Biochemist: The target is a carboxymuconolactone decarboxylase-like domain-containing protein from Gemmatimonadota, and the site is a mostly helical surface rich in histidines. The binder is a 71-residue minibinder.

Target sequence: MSASDTGAARRQEPARVATMGSEASSDAMLGALDAPTRALVRLAAIIAASDEATMRAALVKAAAEIPGEWVEELILQSYLFAGFPRTLNAMREWRRASGRKAPKDDPGAHIDAAPQWAADGVETCAAVYGPFYERLRPNIAALHPALDMWMIVDGYGKVLSRPGLDIVRRELCVIAVCAVGRQDRQLHSHLHGALHVGASAQLVEEALDALADLMSPDALAHAQHLWSHVRATQHAT

Starting binder: MYPVKLLPQNKPLYREIRRIVDNIDDRDKAEEEAKKAAREFARKNGKSESEARFLKDLFFNKAEDEKILRQ

In silico complex, binder last:
């Protein structure tokens, strides 16, 4: 990989170290929510739903607690769920808090990568939705064909297939945003999606529990009931 | 969206909420009737008010989504 890919380049990240040995893989399957992932999941909710002072404070903490590449990938994906203005503000505060420089270039974002976004989007969306992927596409297209195409190419391809943050952690962050925002349909989908891409039930439950102080009591109860429903209906897929 | 599966014990509530959504065009009226159905179902089955609200939302959304896709 060339040096010009440093912004998008894969570095020796804690996630890579955490999955290097077979013991690390076995620990991941046991599903304990580790401290950096807990902080990342909470940060996702804060970027999406909190005021600017709260977000600033959270990004200062993130600079000390979370691998920087994970934070940057979370901020990038946040526009899908929280909107571009909050994402821009979060990245601005992150640069101030972390001192990390923007990459000089990001080949993964170039328009020349668009055919790869389409291919990656199909693969990643299918992994998240499992056997229901084929039904998803026409259902979204029935709302508007652009939403189907953009979900695949932009959402699952351009953004969610990026390196630097694994799909399990990405799905936990999506769950966090959907839970605090009471996006019931998307929360239901991504609770299933996290399980499909390999999150343990314990990991998902702990991620939801980590949000308790960021949610109204009604939103928390709703998310917990929805999780119980997903567990009760879970089948191997 | 990912399909909502029905637990057997909840199927009667979903069928009632689907009927409400299919037969009442005014969304606010349909939602109010669905709330009443879910509260009664929860009372009969020893479920909390928070679970009643959850089941109403889950099944009302499922029924509405299915109705839109039929159009």
């Amino acid at each position: 990989m060339s040096a010009s890919d440093t912004g998008a380049a894969r570095r020796q990240e804690p996630a890579r170290v955490a999955t290097m040995g077979s013991e690390a893989s076995s620990d991941a399957m046991l599903g304990a929510l580790d401290a950096p992932t807990r902080a990342l999941v909470r940060l996702a909710a804060i970027i999406a739903a909190s005021d600017e002072a709260t977000m600033r404070a959270a990004l200062v903490k993130a600079a000390a607690e979370i691998p920087g590449e994970w934070v940057e990938e979370l901020i990038l994906q946040s526009y899908l769920f929280a909107g571009f203005p909050r994402t821009l503000n979060a990245m601005r505060e992150w640069r101030r808090a972390s001192g990390r420089k923007a990459p000089k270039d990001d080949p993964g974002a170039h328009i020349d990568a668009a055919p790869q976004w389409a291919a990656d989007g199909v693969e990643t969306c299918a992994a998240v939705y499992g056997p229901f992927y084929e039904r998803l596409r026409p259902n979204i297209a029935a709302l508007h064909p652009a939403l189907d195409m953009w979900m695949i190419v932009d959402g699952y391809g351009k953004v969610l297939s990026r390196p630097g943050l694994d799909i399990v952690r990405r799905e936990l962050c999506v769950i966090a945003v959907c839970a605090v925002g009471r996006q019931d349909r998307q929360l239901h989908s991504h609770l299933h999606g996290a399980l499909h891409v390999g999150a343990s039930a314990q990991l998902v439950e702990e991620a939801l529990d980590a949000l308790a102080d960021l949610m109204s009591p009604d939103a928390l109860a709703h998310a917990q009931h929805l999780w119980s429903h997903v567990r009760a209906t879970q089948h191997a897929t | 969206m990912y399909p909502v599966k029905l637990l057997p014990q909840n199927k009667p509530l979903y069928r009632e909420i689907r009927r409400i959504v299919d037969n009442i065009d005014d969304r606010d009226k349909a939602e109010e009737e669905a709330k009443k159905a879910a509260r009664e179902f929860a009372r009969k089955n020893g479920k909390s008010e928070s679970e009643a609200r959850f089941l109403k939302d889950l099944f009302f959304n499922k029924a509405e989504d299915e109705k839109i896709l039929r159009q």

Structural biologist: All structures and outcomes here are computed, not measured. Each mutant is compared with the baseline, the best design so far. Substitutions are in the binder, and residues numbered above 100 belong to the target.

Biochemist: What does L69→I do, in helix 3?

Structural biologist: It is predicted to be neutral, so the baseline stays. Leucine rests against N139, while isoleucine only grazes it, suggesting that this contact contributes little.

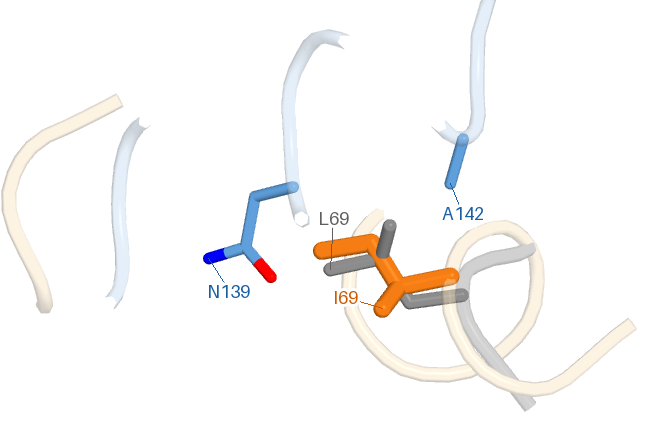
L69→I near target N139 and A142, with the old side chain gray, the new one orange and target residues blue. Dashes in these pictures mark polar contacts in a single prediction; the discussion ignores those that don't recur across predictions.

Biochemist: And P3→S, in the N-terminal loop, with L69→F?

Structural biologist: The ranking is essentially unchanged, and neither is kept. Serine meets F132 as proline does. The larger F69 reaches L143 as well as N139, and binder E64 gains a salt bridge to R185, without any net benefit.

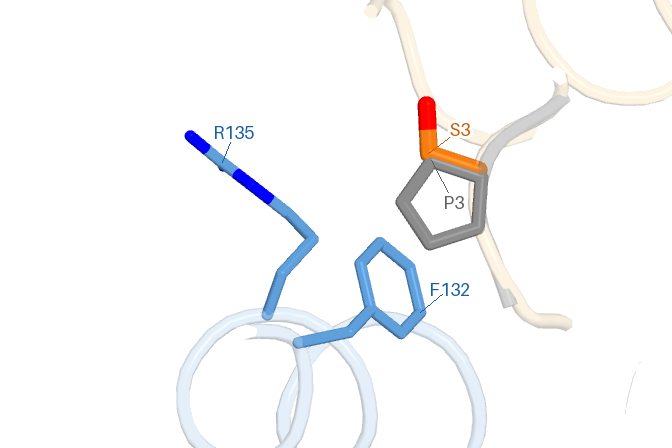
P3→S beside target F132 and R135.

Biochemist: What about Y2→L in that loop, with D65→S in helix 3?

Structural biologist: Predicted binding is far weaker, with no reliable placement of the binder. In the baseline, Y2 nestles among Y129, F132, H188, S189, H192 and H196. It hydrogen-bonds to H196 and, through its backbone, to H188 and S189. D65 forms a salt bridge with R185. Losing the aromatic ring, the charge or both could be responsible.

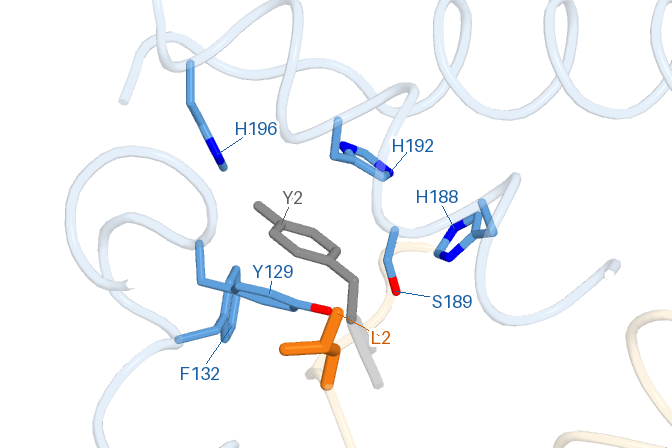
Y2→L overlaid on the earlier design's pose, among target Y129, F132, H188, S189, H192 and H196.

Biochemist: How do F54→Y and L58→V fare, both in helix 3?

Structural biologist: That mutant ranks lower. F54 lies against H222, H225, L226 and H229, whereas tyrosine keeps only the first three. The shorter V58 also loses leucine's contact with H229 and just brushes L226. Binder V4 picks up H229, apparently without making up for the helix's losses.

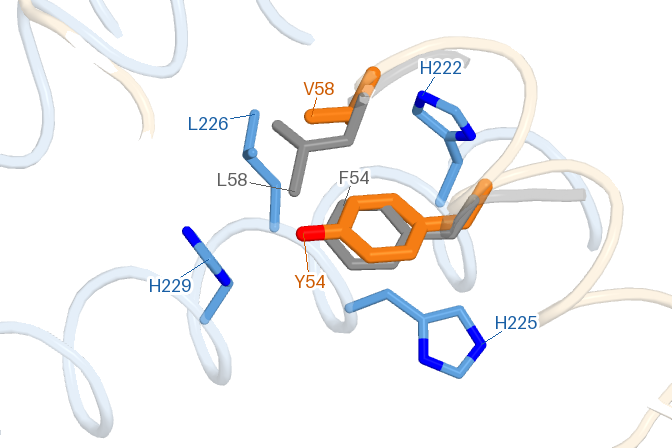
F54→Y and L58→V facing target H222, H225, L226 and H229.

Biochemist: What happens with S48→G, in the loop before helix 3?

Structural biologist: The predicted effect is negative. Serine's own slight contact with H225 disappears, along with the S50 hydrogen bond to H225, the E51 contact with that ring and the R53 salt bridge to D218. Glycine's flexibility may unsettle the start of the helix.

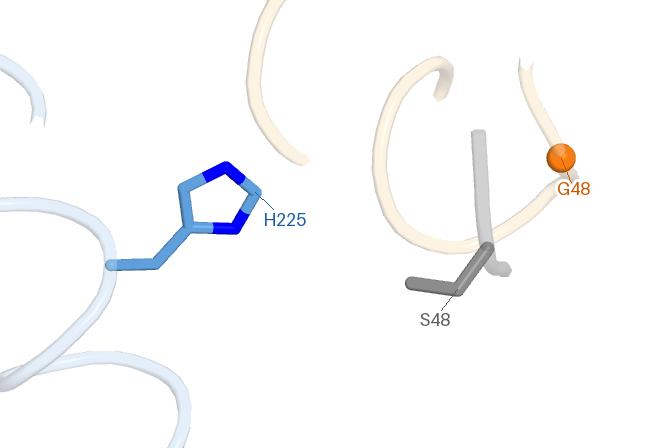
S48→G near target H225.

Biochemist: And K35→R in helix 2, with D57→S in helix 3?

Structural biologist: Predicted binding is stronger, and this becomes the baseline. Position 35 has no lasting target contact with either residue. D57 pairs with R182 and touches H222, but also sits near the negatively charged D184. Serine gives up those contacts and hydrogen-bonds to D184, while E64 gains a salt bridge to R185. Relief of charge repulsion is a plausible cause, though the two substitutions are not separated.

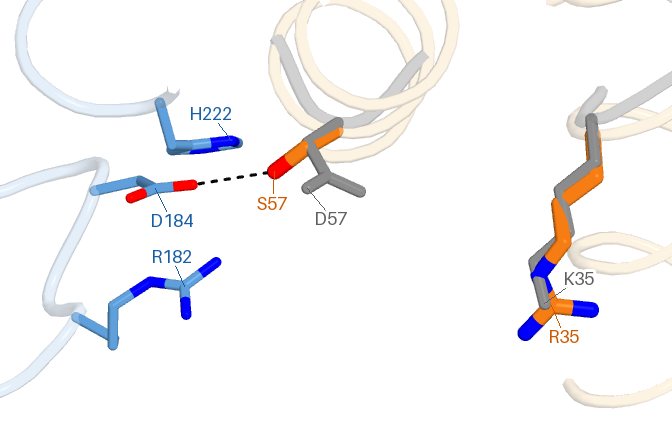
D57→S, paired with K35→R, with target R182, D184 and H222.

Biochemist: What does L69→M do?

Structural biologist: It is predicted to be neutral and is not kept. Methionine trades N139 for A142, and binder N61 loses a hydrogen bond to R185. Position 69 seems to tolerate various hydrophobic shapes.

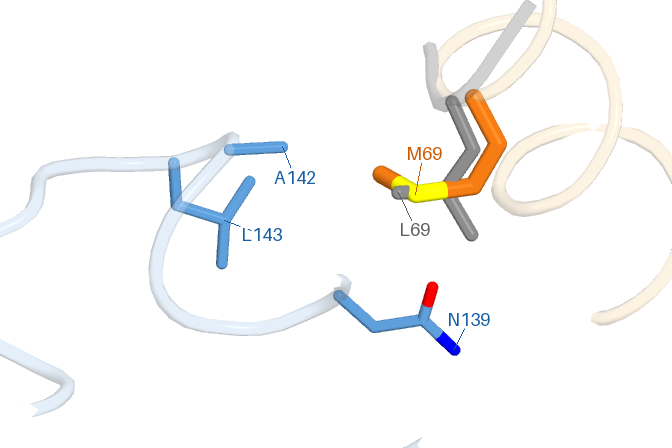
L69→M near target N139, A142 and L143.

Biochemist: How about N10→E, in helix 1?

Structural biologist: The predicted effect is positive, giving a new baseline. Asparagine makes no consistent target contact, but the longer glutamate reaches H229, lying against it and forming a hydrogen bond. The K5 backbone loses its own bond to H229, so the carboxylate is probably the better partner for that histidine.

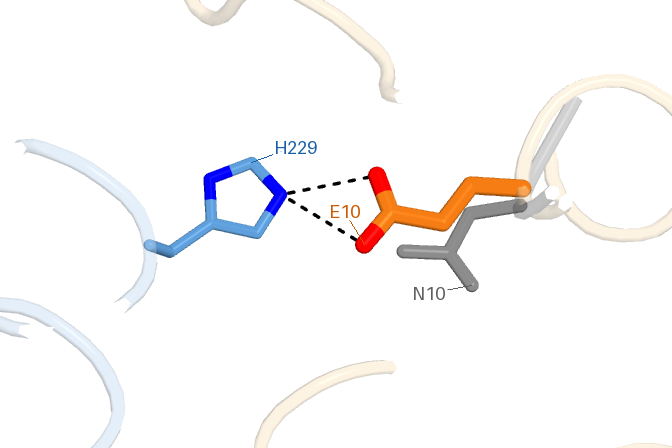
N10→E beside target H229.

Biochemist: What about Y2→K with R53→K, in helix 3?

Structural biologist: This ranks lower. K2 keeps both backbone hydrogen bonds and most of tyrosine's neighbors, presumably using its long aliphatic stem, but loses H196 entirely. At position 53, the salt bridge to D218 dwindles to a marginal contact. Either loss could matter.

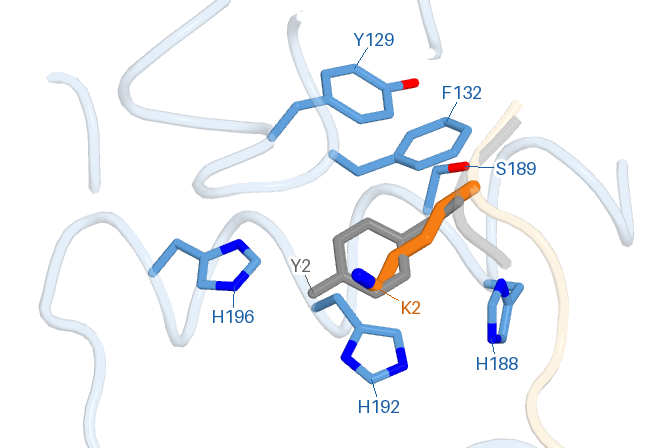
Y2→K among target Y129, F132, H188, S189, H192 and H196.

Biochemist: And E10→A with E51→K, near the start of helix 3?

Structural biologist: The pair is predicted to be deleterious. Alanine cannot reach H229, which returns to bonding with the K5 backbone. K51 still leans on H225, as glutamate does. The missing E10 bond is the visible loss, although the charge reversal at 51 may contribute.

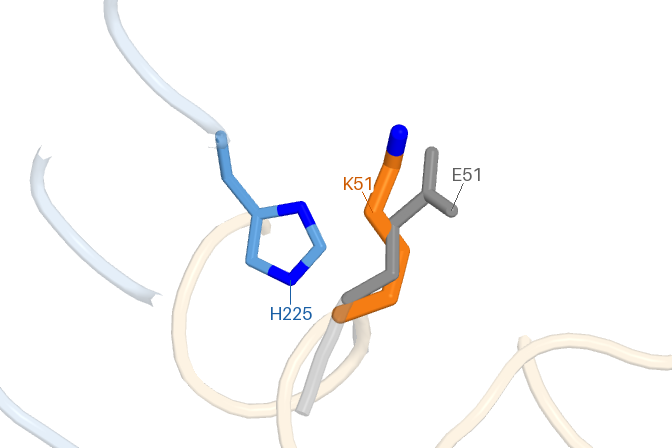
E51→K beside target H225.

Biochemist: What does L7→I in the N-terminal loop do with E10→K?

Structural biologist: Predicted binding is much weaker. Leucine covers A232 and T233, while isoleucine, which branches closer to the backbone, keeps only T233. K10 loses H229 altogether. Lysine is long enough to reach but cannot accept a hydrogen bond, so length alone appears insufficient, though the penalty may be shared.

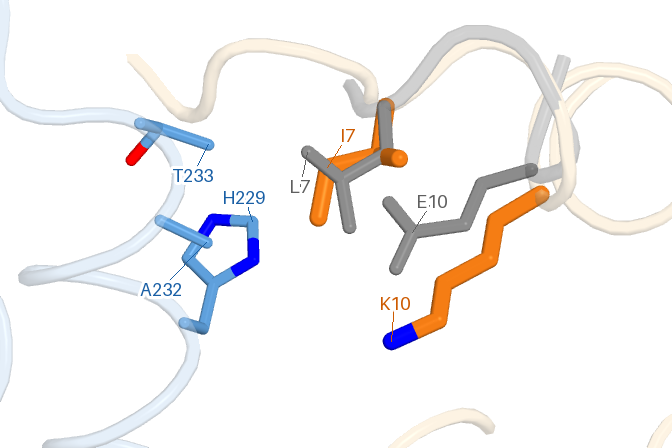
L7→I and E10→K with target H229, A232 and T233.

Biochemist: How do V4→I and K5→L fare in the same loop?

Structural biologist: They rank lower. Position 4 still touches H188 and position 5 still touches T233, so the contacts do not explain the drop.

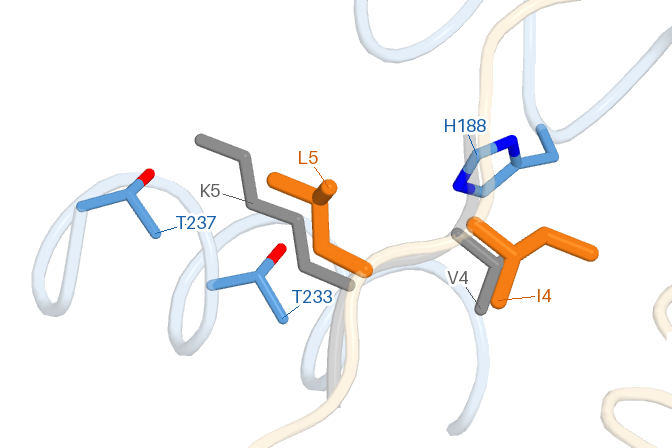
V4→I and K5→L with target H188, T233 and T237.

Biochemist: What about E51→S with D65→Q?

Structural biologist: The predicted effect is negative. The short serine scarcely reaches H225, and uncharged glutamine loses both the salt bridge and the close contact that aspartate has with R185. Binder M1 gains a contact with I140, which seems too little to compensate.

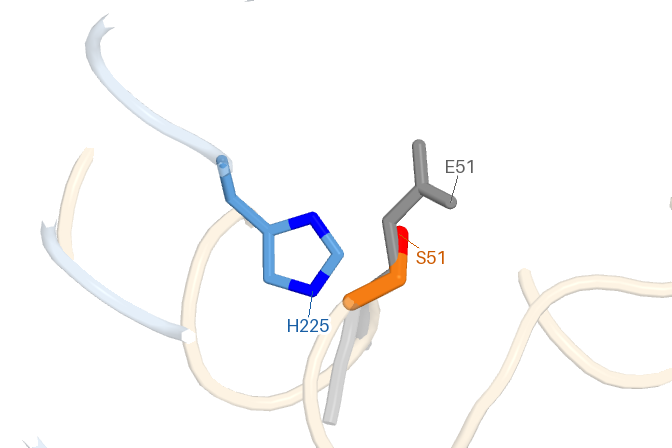
E51→S beside target H225.

Biochemist: And Y2→M with E51→L?

Structural biologist: This ranks far lower, and the binder has no dependable position, so new contacts cannot be read. Methionine lacks the flat ring and hydroxyl that suit tyrosine's aromatic, histidine-lined surroundings. Leucine also replaces an acid beside H225, so the cause is not isolated.

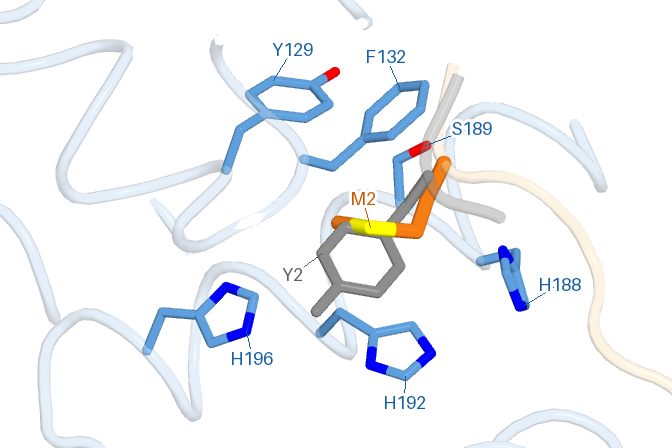
Y2→M among target Y129, F132, H188, S189, H192 and H196.

Biochemist: What happens with Y2→Q and E10→V?

Structural biologist: The pair is predicted to be strongly deleterious, again leaving the binding mode uncertain. Glutamine can form hydrogen bonds but offers no aromatic face, and valine cannot replace glutamate's bond to H229. Two likely anchors are disturbed together.

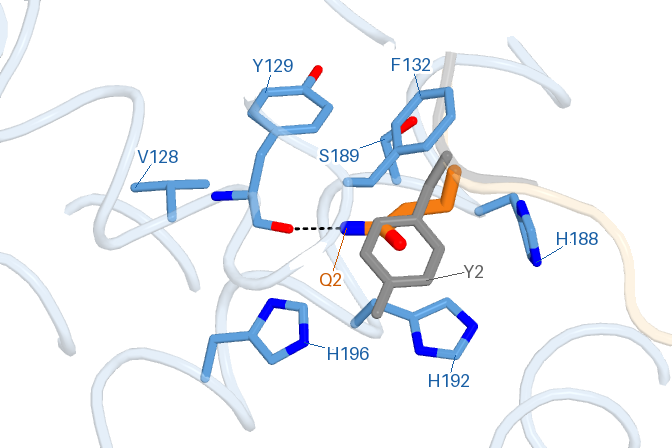
Y2→Q with target V128, Y129, F132, H188, S189, H192 and H196.

Biochemist: How about R15→E in helix 1, with F54→A?

Structural biologist: Predicted binding is stronger, and both are kept. Position 15 stays off the target. Alanine retains only H225 of phenylalanine's four partners, but L58 now reaches H188 and L226, and the P3 backbone hydrogen-bonds to H188. Y2 loses its packing against H188, and D65 its packing against R185, though their polar bonds remain. Removing the ring may let the binder settle differently, but an indirect effect of E15 cannot be excluded.

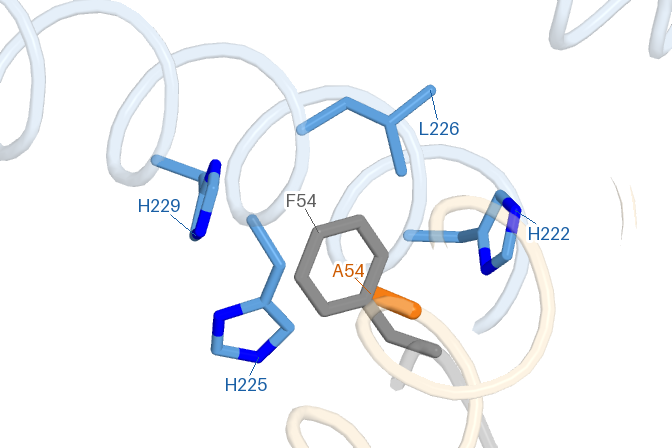
F54→A facing target H222, H225, L226 and H229.

Biochemist: Which design is best overall?

Structural biologist: That one, carrying N10→E, R15→E, K35→R, F54→A and D57→S. It ranks far higher than the start, and its interface is predicted with confidence.

Final binder: MYPVKLLPQEKPLYEEIRRIVDNIDDRDKAEEEARKAAREFARKNGKSESEARALKSLFFNKAEDEKILRQ

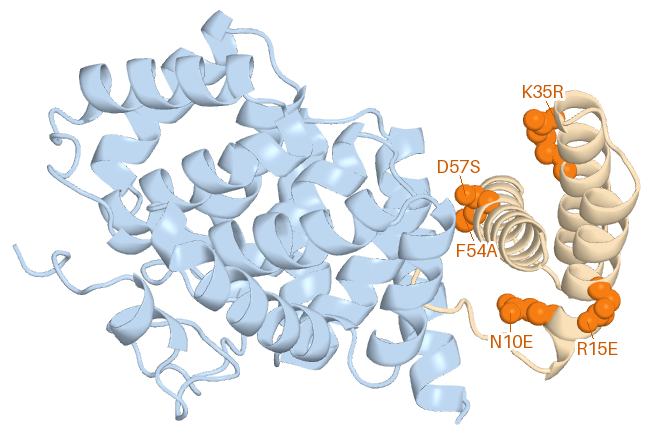
The final complex, with the target pale blue, the binder pale orange and side chains that differ from the start as orange spheres.

Biochemist: So what does this target want from a binder?

Structural biologist: The predictions favor tyrosine at position 2, set among Y129, F132 and H192 and bonded to H196. Every mutant replacing it ranks lower, though each carries a second substitution. They also favor glutamate at 10 to hydrogen-bond with H229, the clearest gain from a single change.

Along helix 3, the favored pattern is S50 and E51 at H225, a small residue at 54, a small uncharged hydrogen-bonding residue at 57 facing D184, and acids at 64 and 65 for R185. Leucines at 7 and 58 supply nonpolar contact. Much of this rests on paired substitutions, so individual contributions are uncertain.

Position 69 accepts several hydrophobic residues. The predictions argue against glycine at 48 and, more tentatively, against an acid beside D184, trading those leucines for beta-branched residues, or removing the acids that face H225, H229 and R185.